User: The target is the copper chaperone PCu(A)C from Arenimonas, possibly just one domain of it.

Target sequence: MLAGYALLRNRCATPQSVRSVASQDFAATTMHETLVENGVSRMREVAAVTIPAGGIATFQPGGRHLMLMRPKRALHTGDRVVLRFKLVDGREVRADFVIREQAPK

Starting nanobody, numbered sequentially: QVQLVESGGGLVQVGGSLRLSCVVSGSIADLFYVGWYRQAPGKRREMVADIDYNGDTNYAGSVKGRFTISRDNAKKTSYLQMNNVKPEDTGVYYCRLFLYGFYWGQGTQVTVSS

Folding the sequences together gives this model.
């Protein structure tokens, strides 16, 4: 399993919502977020991520995560994978991701 | 604040078995996604095994069939069962917690002797 992180920018005048993510390189993909309830952190799967009009949404450690499960091929640092973000209105946005080793230390 | 503490390392004979534990403390509800890594002297830290929130596991080719990762969310503990150990399994073993942040343990030494 890999975790994907990105900044998603919405240049449109209306909010845009991502309802799912897919990739030909992974058998399953989901979106999760970290929630803090009564001082305790937990992960919750999210149905959609809304990007404000003219704004951004982030996927970053400690926040939202792209969960990329069961790679269909061997993946190494520097390899490219394509993720497809499906919007609530049915449109699809392609993004290229580069596999990175997690920072040591 | 989240802390990870590995234990169970030590000296083990070739072909023997050893069970490592990683206890996670701090303000998190579960492990969700946890992994084990190892580092031999002079080598880079390498992935050994991980287990995701669905219970799906992934293993390095060099340990597949010999090592088993598991997790007990109630105890916030991950285990690495090492069977049929080889000299190349010698190193410092680290657990890692993902997604809540980037957290590593301090490591536990495993030394495989003939």
């Amino acid at each position: 399993m890999l975790a994907g992180y990105a900044l998603l920018r919405n240049r449109c005048a209306t909010p845009q919502s991502v309802r799912s993510v897919a990739s030909q390189d992974f058998a399953a993909t989901t979106m999760h977020e970290t929630l803090v309830e009564n001082g305790v952190s937990r992960m919750r799967e999210v149905a959609a991520v809304t990007i404000p009009a003219g704004g951004i949404a982030t996927f970053q450690p400690g926040g939202r995560h792209l969960m990329l499960m069961r790679p269909k091929r061997a993946l190494h640092t520097g390899d490219r994978v394509v993720l497809r973000f499906k919007l609530v209105d049915g449109r699809e946005v392609r993004a290229d991701f580069v596999i990175r080793e997690q920072a040591p230390k | 604040q989240v802390q990870l503490v590995e234990s169970g390392g030590g000296l083990v004979q070739v072909g023997g078995s050893l069970r490592l534990s990683c206890v996670v403390s701090g303000s998190i509800a579960d492990l969700f996604y946890v992994g084990w890594y190892r580092q031999a002297p002079g080598k880079r830290r390498e992935m050994v095994a991980d287990i995701d929130y669905n219970g799906d596991t992934n293993y390095a080719g060099s340990v597949k069939g010999r090592f088993t990762i598991s997790r007990d969310n109630a105890k916030k503990t991950s285990y690495l069962q090492m069977n049929n150990v080889k000299p190349e399994d010698t190193g410092v073993y680290y657990c890692r917690l993902f997604l809540y942040g980037f957290y590593w343990g301090q490591g536990t030494q495993v030394t495989v002797s003939s």

All structures and outcomes here are computed predictions rather than measurements. What does lysine in place of the nanobody's Ala29 do?

Model: It is predicted to diminish binding. Ala29, in CDR1, makes a backbone hydrogen bond with the target's Ser41 and rests against Arg42. The mutant has no reliable pose, perhaps because a long, positive side chain fits poorly beside that arginine.

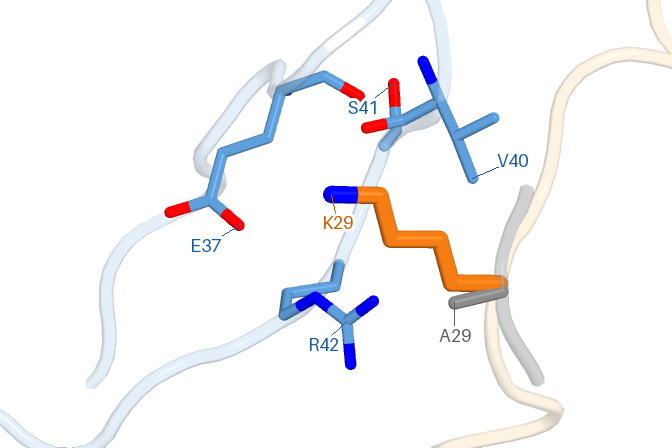
Lysine replacing Ala29, overlaid on the parent pose near Ser41 and Arg42, with the old side chain gray, the new one orange and target residues blue. Each close-up shows one of several predicted models, with close polar atoms joined by dashes; only those that persist from model to model count as bonds in the text.

User: And phenylalanine in place of Tyr53?

Model: This substitution is predicted to boost binding, and the mutant becomes the parent sequence. The CDR2 ring keeps the target's His32, Met67 and Met69 and adds Met1, while the nanobody's Phe102 loses the target's Gln102. A methionine-rich patch plausibly prefers a ring without a polar hydroxyl.

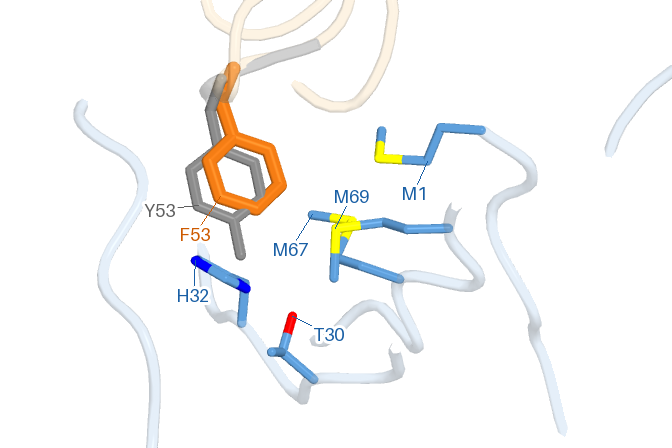
Phenylalanine replacing Tyr53, with the target's Met1, His32, Met67 and Met69.

User: What about valine in place of Tyr33?

Model: Predicted binding diminishes sharply. Tyr33, in CDR1, lies against the target's Met1 and hydrogen bonds to its backbone. No dependable pose emerges with valine, which is probably too short to do either job.

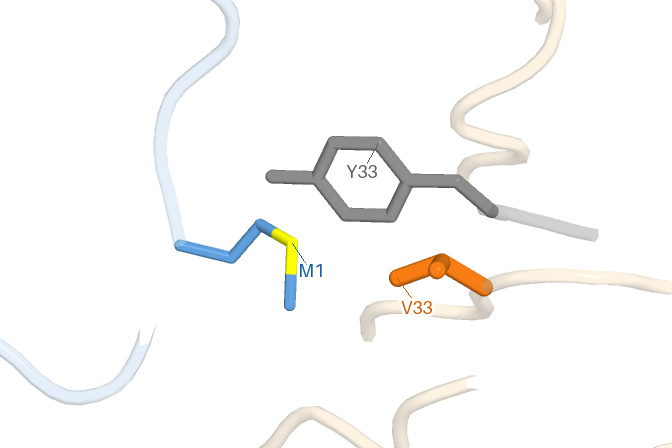
Valine replacing Tyr33, beside the target's Met1.

User: Serine in place of Arg96?

Model: Binding is predicted to stay about the same, so the parent sequence stands. Arg96, in CDR3, only grazes the target's Gln102, and serine makes no consistent contact. The pose shifts, bringing the nanobody's Phe98 against the target's Ala3 and breaking Tyr33's hydrogen bond. The arginine appears dispensable.

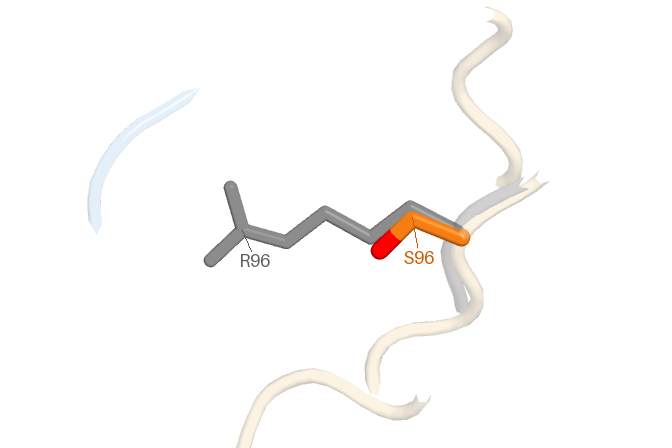
Serine replacing Arg96, with the old binder overlaid on the new pose.

User: How does glutamine in place of Tyr33 fare?

Model: It is predicted to diminish binding greatly, and no convincing pose remains. Glutamine can donate a hydrogen bond but lacks the flat face that tyrosine presents to the target's Met1, so the ring may be what counts.

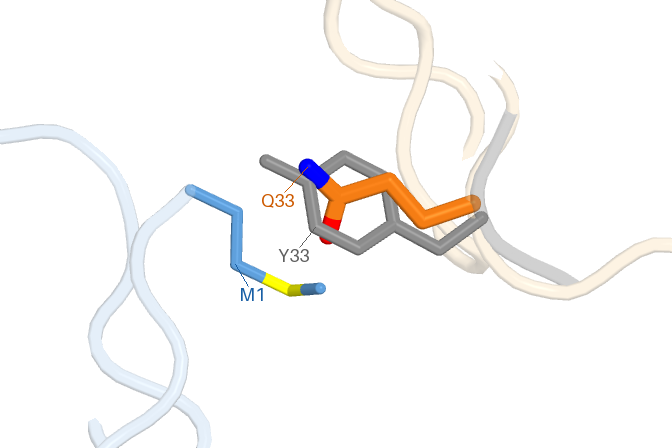
Glutamine replacing Tyr33, overlaid on the parent pose by the target's Met1.

User: Serine in place of Ile28?

Model: Expected binding diminishes steeply, leaving the pose uncertain. Ile28 only brushes the target's Val40 and Ser41, too little to explain this. Its hydrophobic bulk may brace CDR1 so that the residues on either side can hydrogen bond with Ser41.

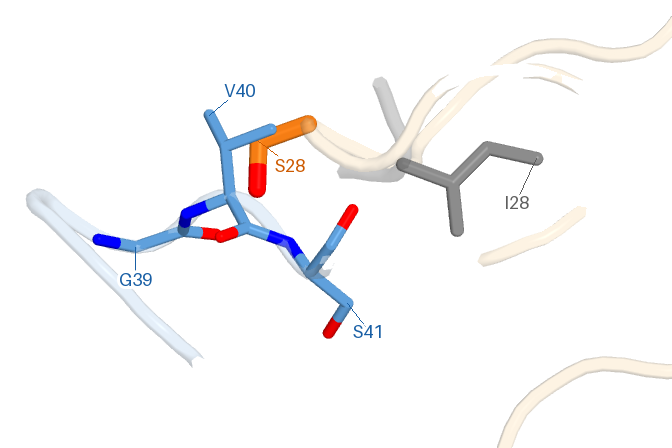
Serine replacing Ile28, overlaid on the parent pose near the target's Val40 and Ser41.

User: And isoleucine in place of Ser27?

Model: That is predicted to diminish binding severely. Ser27 pairs its backbone with that of the target's Ser41, and the mutant finds no trustworthy pose. Isoleucine has the same backbone groups, but its branched side chain may crowd the approach or bend the loop.

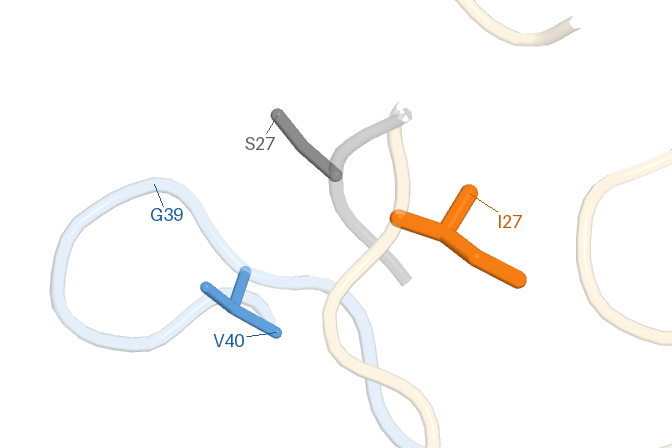
Isoleucine replacing Ser27, overlaid on the parent pose near the target's Gly39 and Val40.

User: What happens with asparagine in place of Tyr100?

Model: Predicted binding gets a boost, making this the parent sequence, with Phe53 carried along. The CDR3 tyrosine lies on the target's Ser41, Arg42 and Met43, whereas asparagine lightly touches Thr34, Pro61, Gly62 and His65.

The pose shifts too. The nanobody's Asp52 gains a salt bridge to the target's Arg70, and Phe98 gains packing on Met1 and Ala3. Tyr33 loses its hydrogen bond, and Phe53 and Leu99 leave the target's Met67. The benefit probably comes from this reseating more than from asparagine's own contacts.

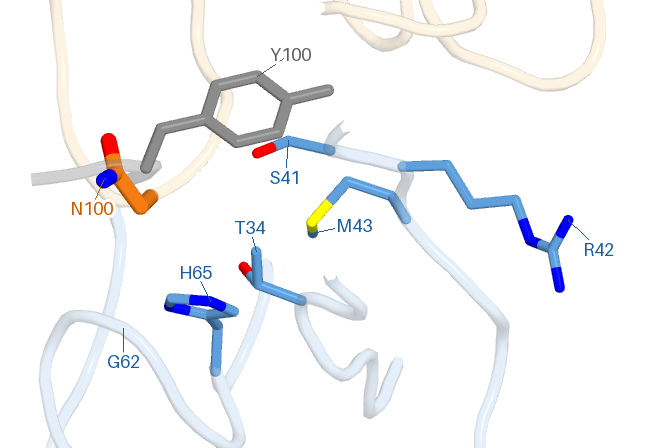
Asparagine replacing Tyr100, with the target's Thr34, Ser41, Arg42, Met43, Gly62 and His65.

User: Leucine in place of Phe98?

Model: The substitution is predicted to diminish binding. Phe98, in CDR3, spans the target's Met1, Ala3, Met43, His65 and Met67, while leucine reaches only the methionines. New hydrogen bonds, from Arg96 to the target's Gln102 and from Leu99's backbone to His65, apparently cannot make up for the missing ring.

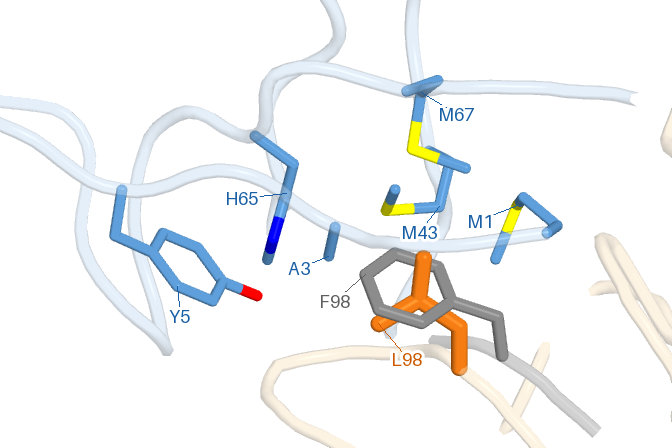
Leucine replacing Phe98, with the target's Met1, Ala3, Met43, His65 and Met67.

User: What about alanine in place of Ile28?

Model: Modelled binding is greatly diminished, with no clear pose. Isoleucine's light touch on the target's Val40 and Ser41 again explains little. Nonpolar alanine fares as badly as serine, suggesting that the loop needs bulk here.

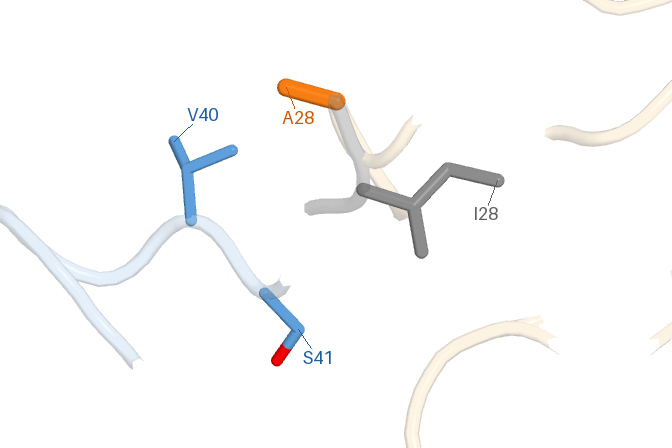
Alanine replacing Ile28, overlaid on the parent pose near the target's Val40 and Ser41.

User: Lysine in place of Tyr33?

Model: It is predicted to diminish binding heavily, and the pose becomes unreliable. In this parent sequence, Tyr33 rests on the target's Met1 without a hydrogen bond. As with valine and glutamine, losing the aromatic ring is the likely cause.

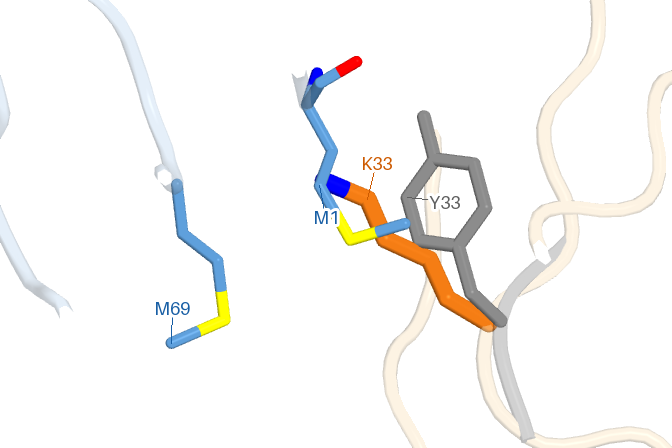
Lysine replacing Tyr33, overlaid on the parent pose near the target's Met1 and Met69.

User: And leucine in place of Arg96?

Model: Here predicted binding diminishes. Arginine now skims the target's Met1, and leucine skims Gln102 instead, which hardly explains the loss. Since serine is tolerated in an earlier parent sequence, this site may prefer a polar residue.

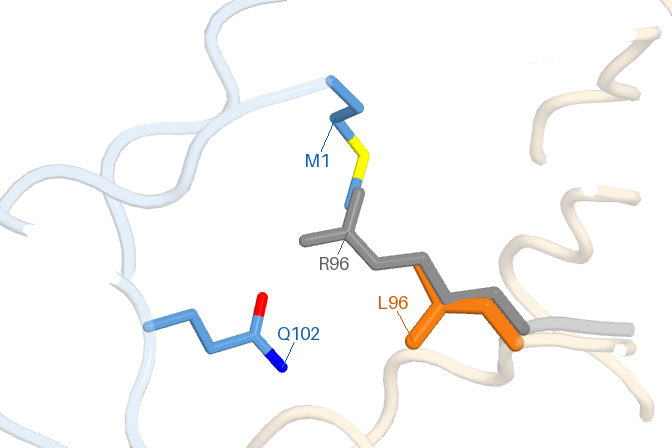
Leucine replacing Arg96, with the target's Met1 and Gln102.

User: Tyrosine in place of Asp50?

Model: The mutant is predicted to diminish binding markedly. Asp50, in CDR2, scarcely meets the target's Met1, while tyrosine presses against it. The nanobody's Phe53 gains the target's Met1, Met43 and Met67, and its Phe32 loses Met67. The bulky ring may disturb its neighbours, though the contacts do not account for so large a drop.

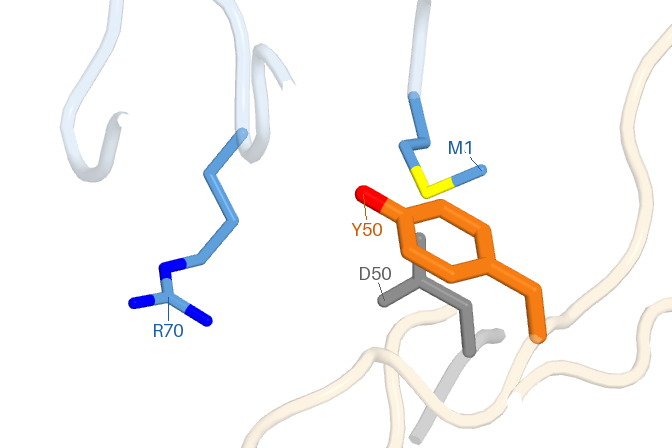
Tyrosine replacing Asp50, with the target's Met1 and Arg70.

User: Leucine in place of Phe32?

Model: Predicted binding is essentially unchanged, and the parent sequence stays. Phe32, in CDR1, covers the target's His32, Met43 and Met67, and leucine keeps only Met43. The nanobody's Phe53 picks up Met1, Met43 and Met67, which may compensate.

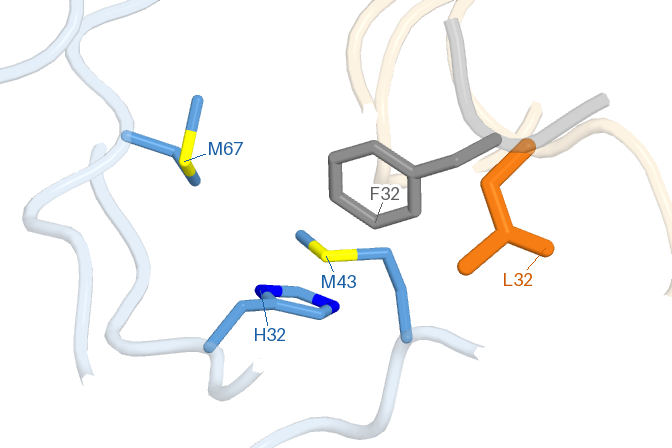
Leucine replacing Phe32, with the target's His32, Met43 and Met67.

User: How about glutamine in place of Phe98?

Model: Computed binding diminishes drastically, with no credible pose. Phe98 sits among the target's Met1, Ala3, Met43, His65 and Met67. A polar amide likely suits this mostly greasy site even less than leucine does.

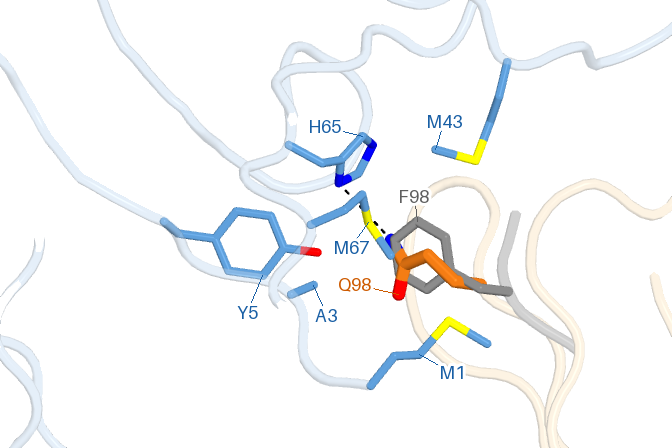
Glutamine replacing Phe98, overlaid on the parent pose among the target's Met1, Met43, His65 and Met67.

User: Phenylalanine in place of Leu99?

Model: This is predicted to boost binding, and it is carried forward. Leu99, in CDR3, touches the target's Ser41 and makes a backbone hydrogen bond to Thr34. Phenylalanine gives up that bond but covers Ser41, Arg42 and Met43, the surface Tyr100 originally occupies. The nanobody's Asn100 now hydrogen bonds to the target's Thr34 and His65 and nestles against His65. The ring seems to refill a vacant patch while settling its neighbour.

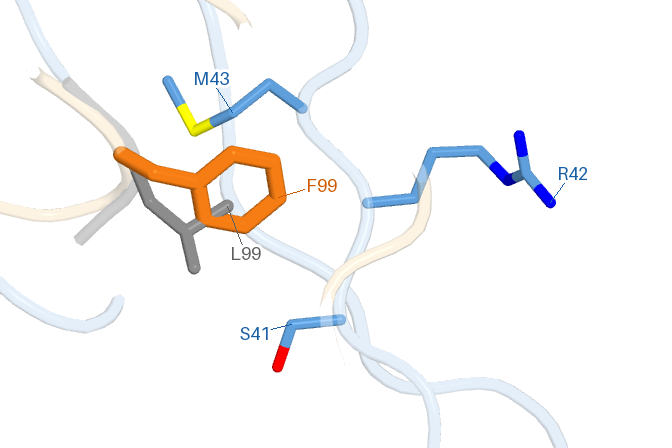
Phenylalanine replacing Leu99, with the target's Ser41, Arg42 and Met43.

User: Which design is best overall, and what does this target want?

Model: The best carries Phe53, Phe99 and Asn100. It is predicted to bind far better than the starting nanobody, with moderate confidence in its interface.

Final sequence: QVQLVESGGGLVQVGGSLRLSCVVSGSIADLFYVGWYRQAPGKRREMVADIDFNGDTNYAGSVKGRFTISRDNAKKTSYLQMNNVKPEDTGVYYCRLFFNGFYWGQGTQVTVSS

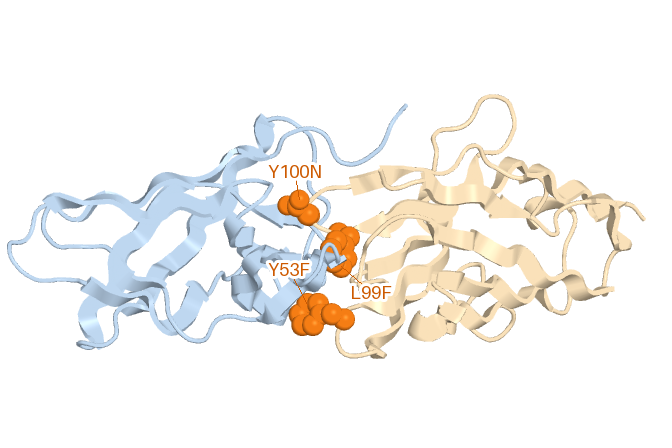
The final complex, with the target pale blue, the binder pale orange and the substituted side chains as orange spheres.

The predictions favor aromatic rings on the target's methionine-rich face: Phe98 among Met1, Met43 and Met67, Tyr33 on Met1, Phe53 by His32 and Met69, and Phe99 across Ser41 to Met43. The nanobody's position 32 also accepts leucine.

Around that core, they favor a small polar residue, Asn100, bonding to the target's Thr34, Gly62 and His65. In CDR1, they favor small Ser27 and Ala29, whose backbones pair with the target's Ser41, and bulky Ile28 between them. The nanobody's Asp52 and Asp56 form salt bridges with the target's Arg70, though neither is tested by substitution.

They disfavor removing the ring at nanobody positions 33 or 98, shrinking 28, adding bulk at 27, 29 or 50, and placing leucine at 96.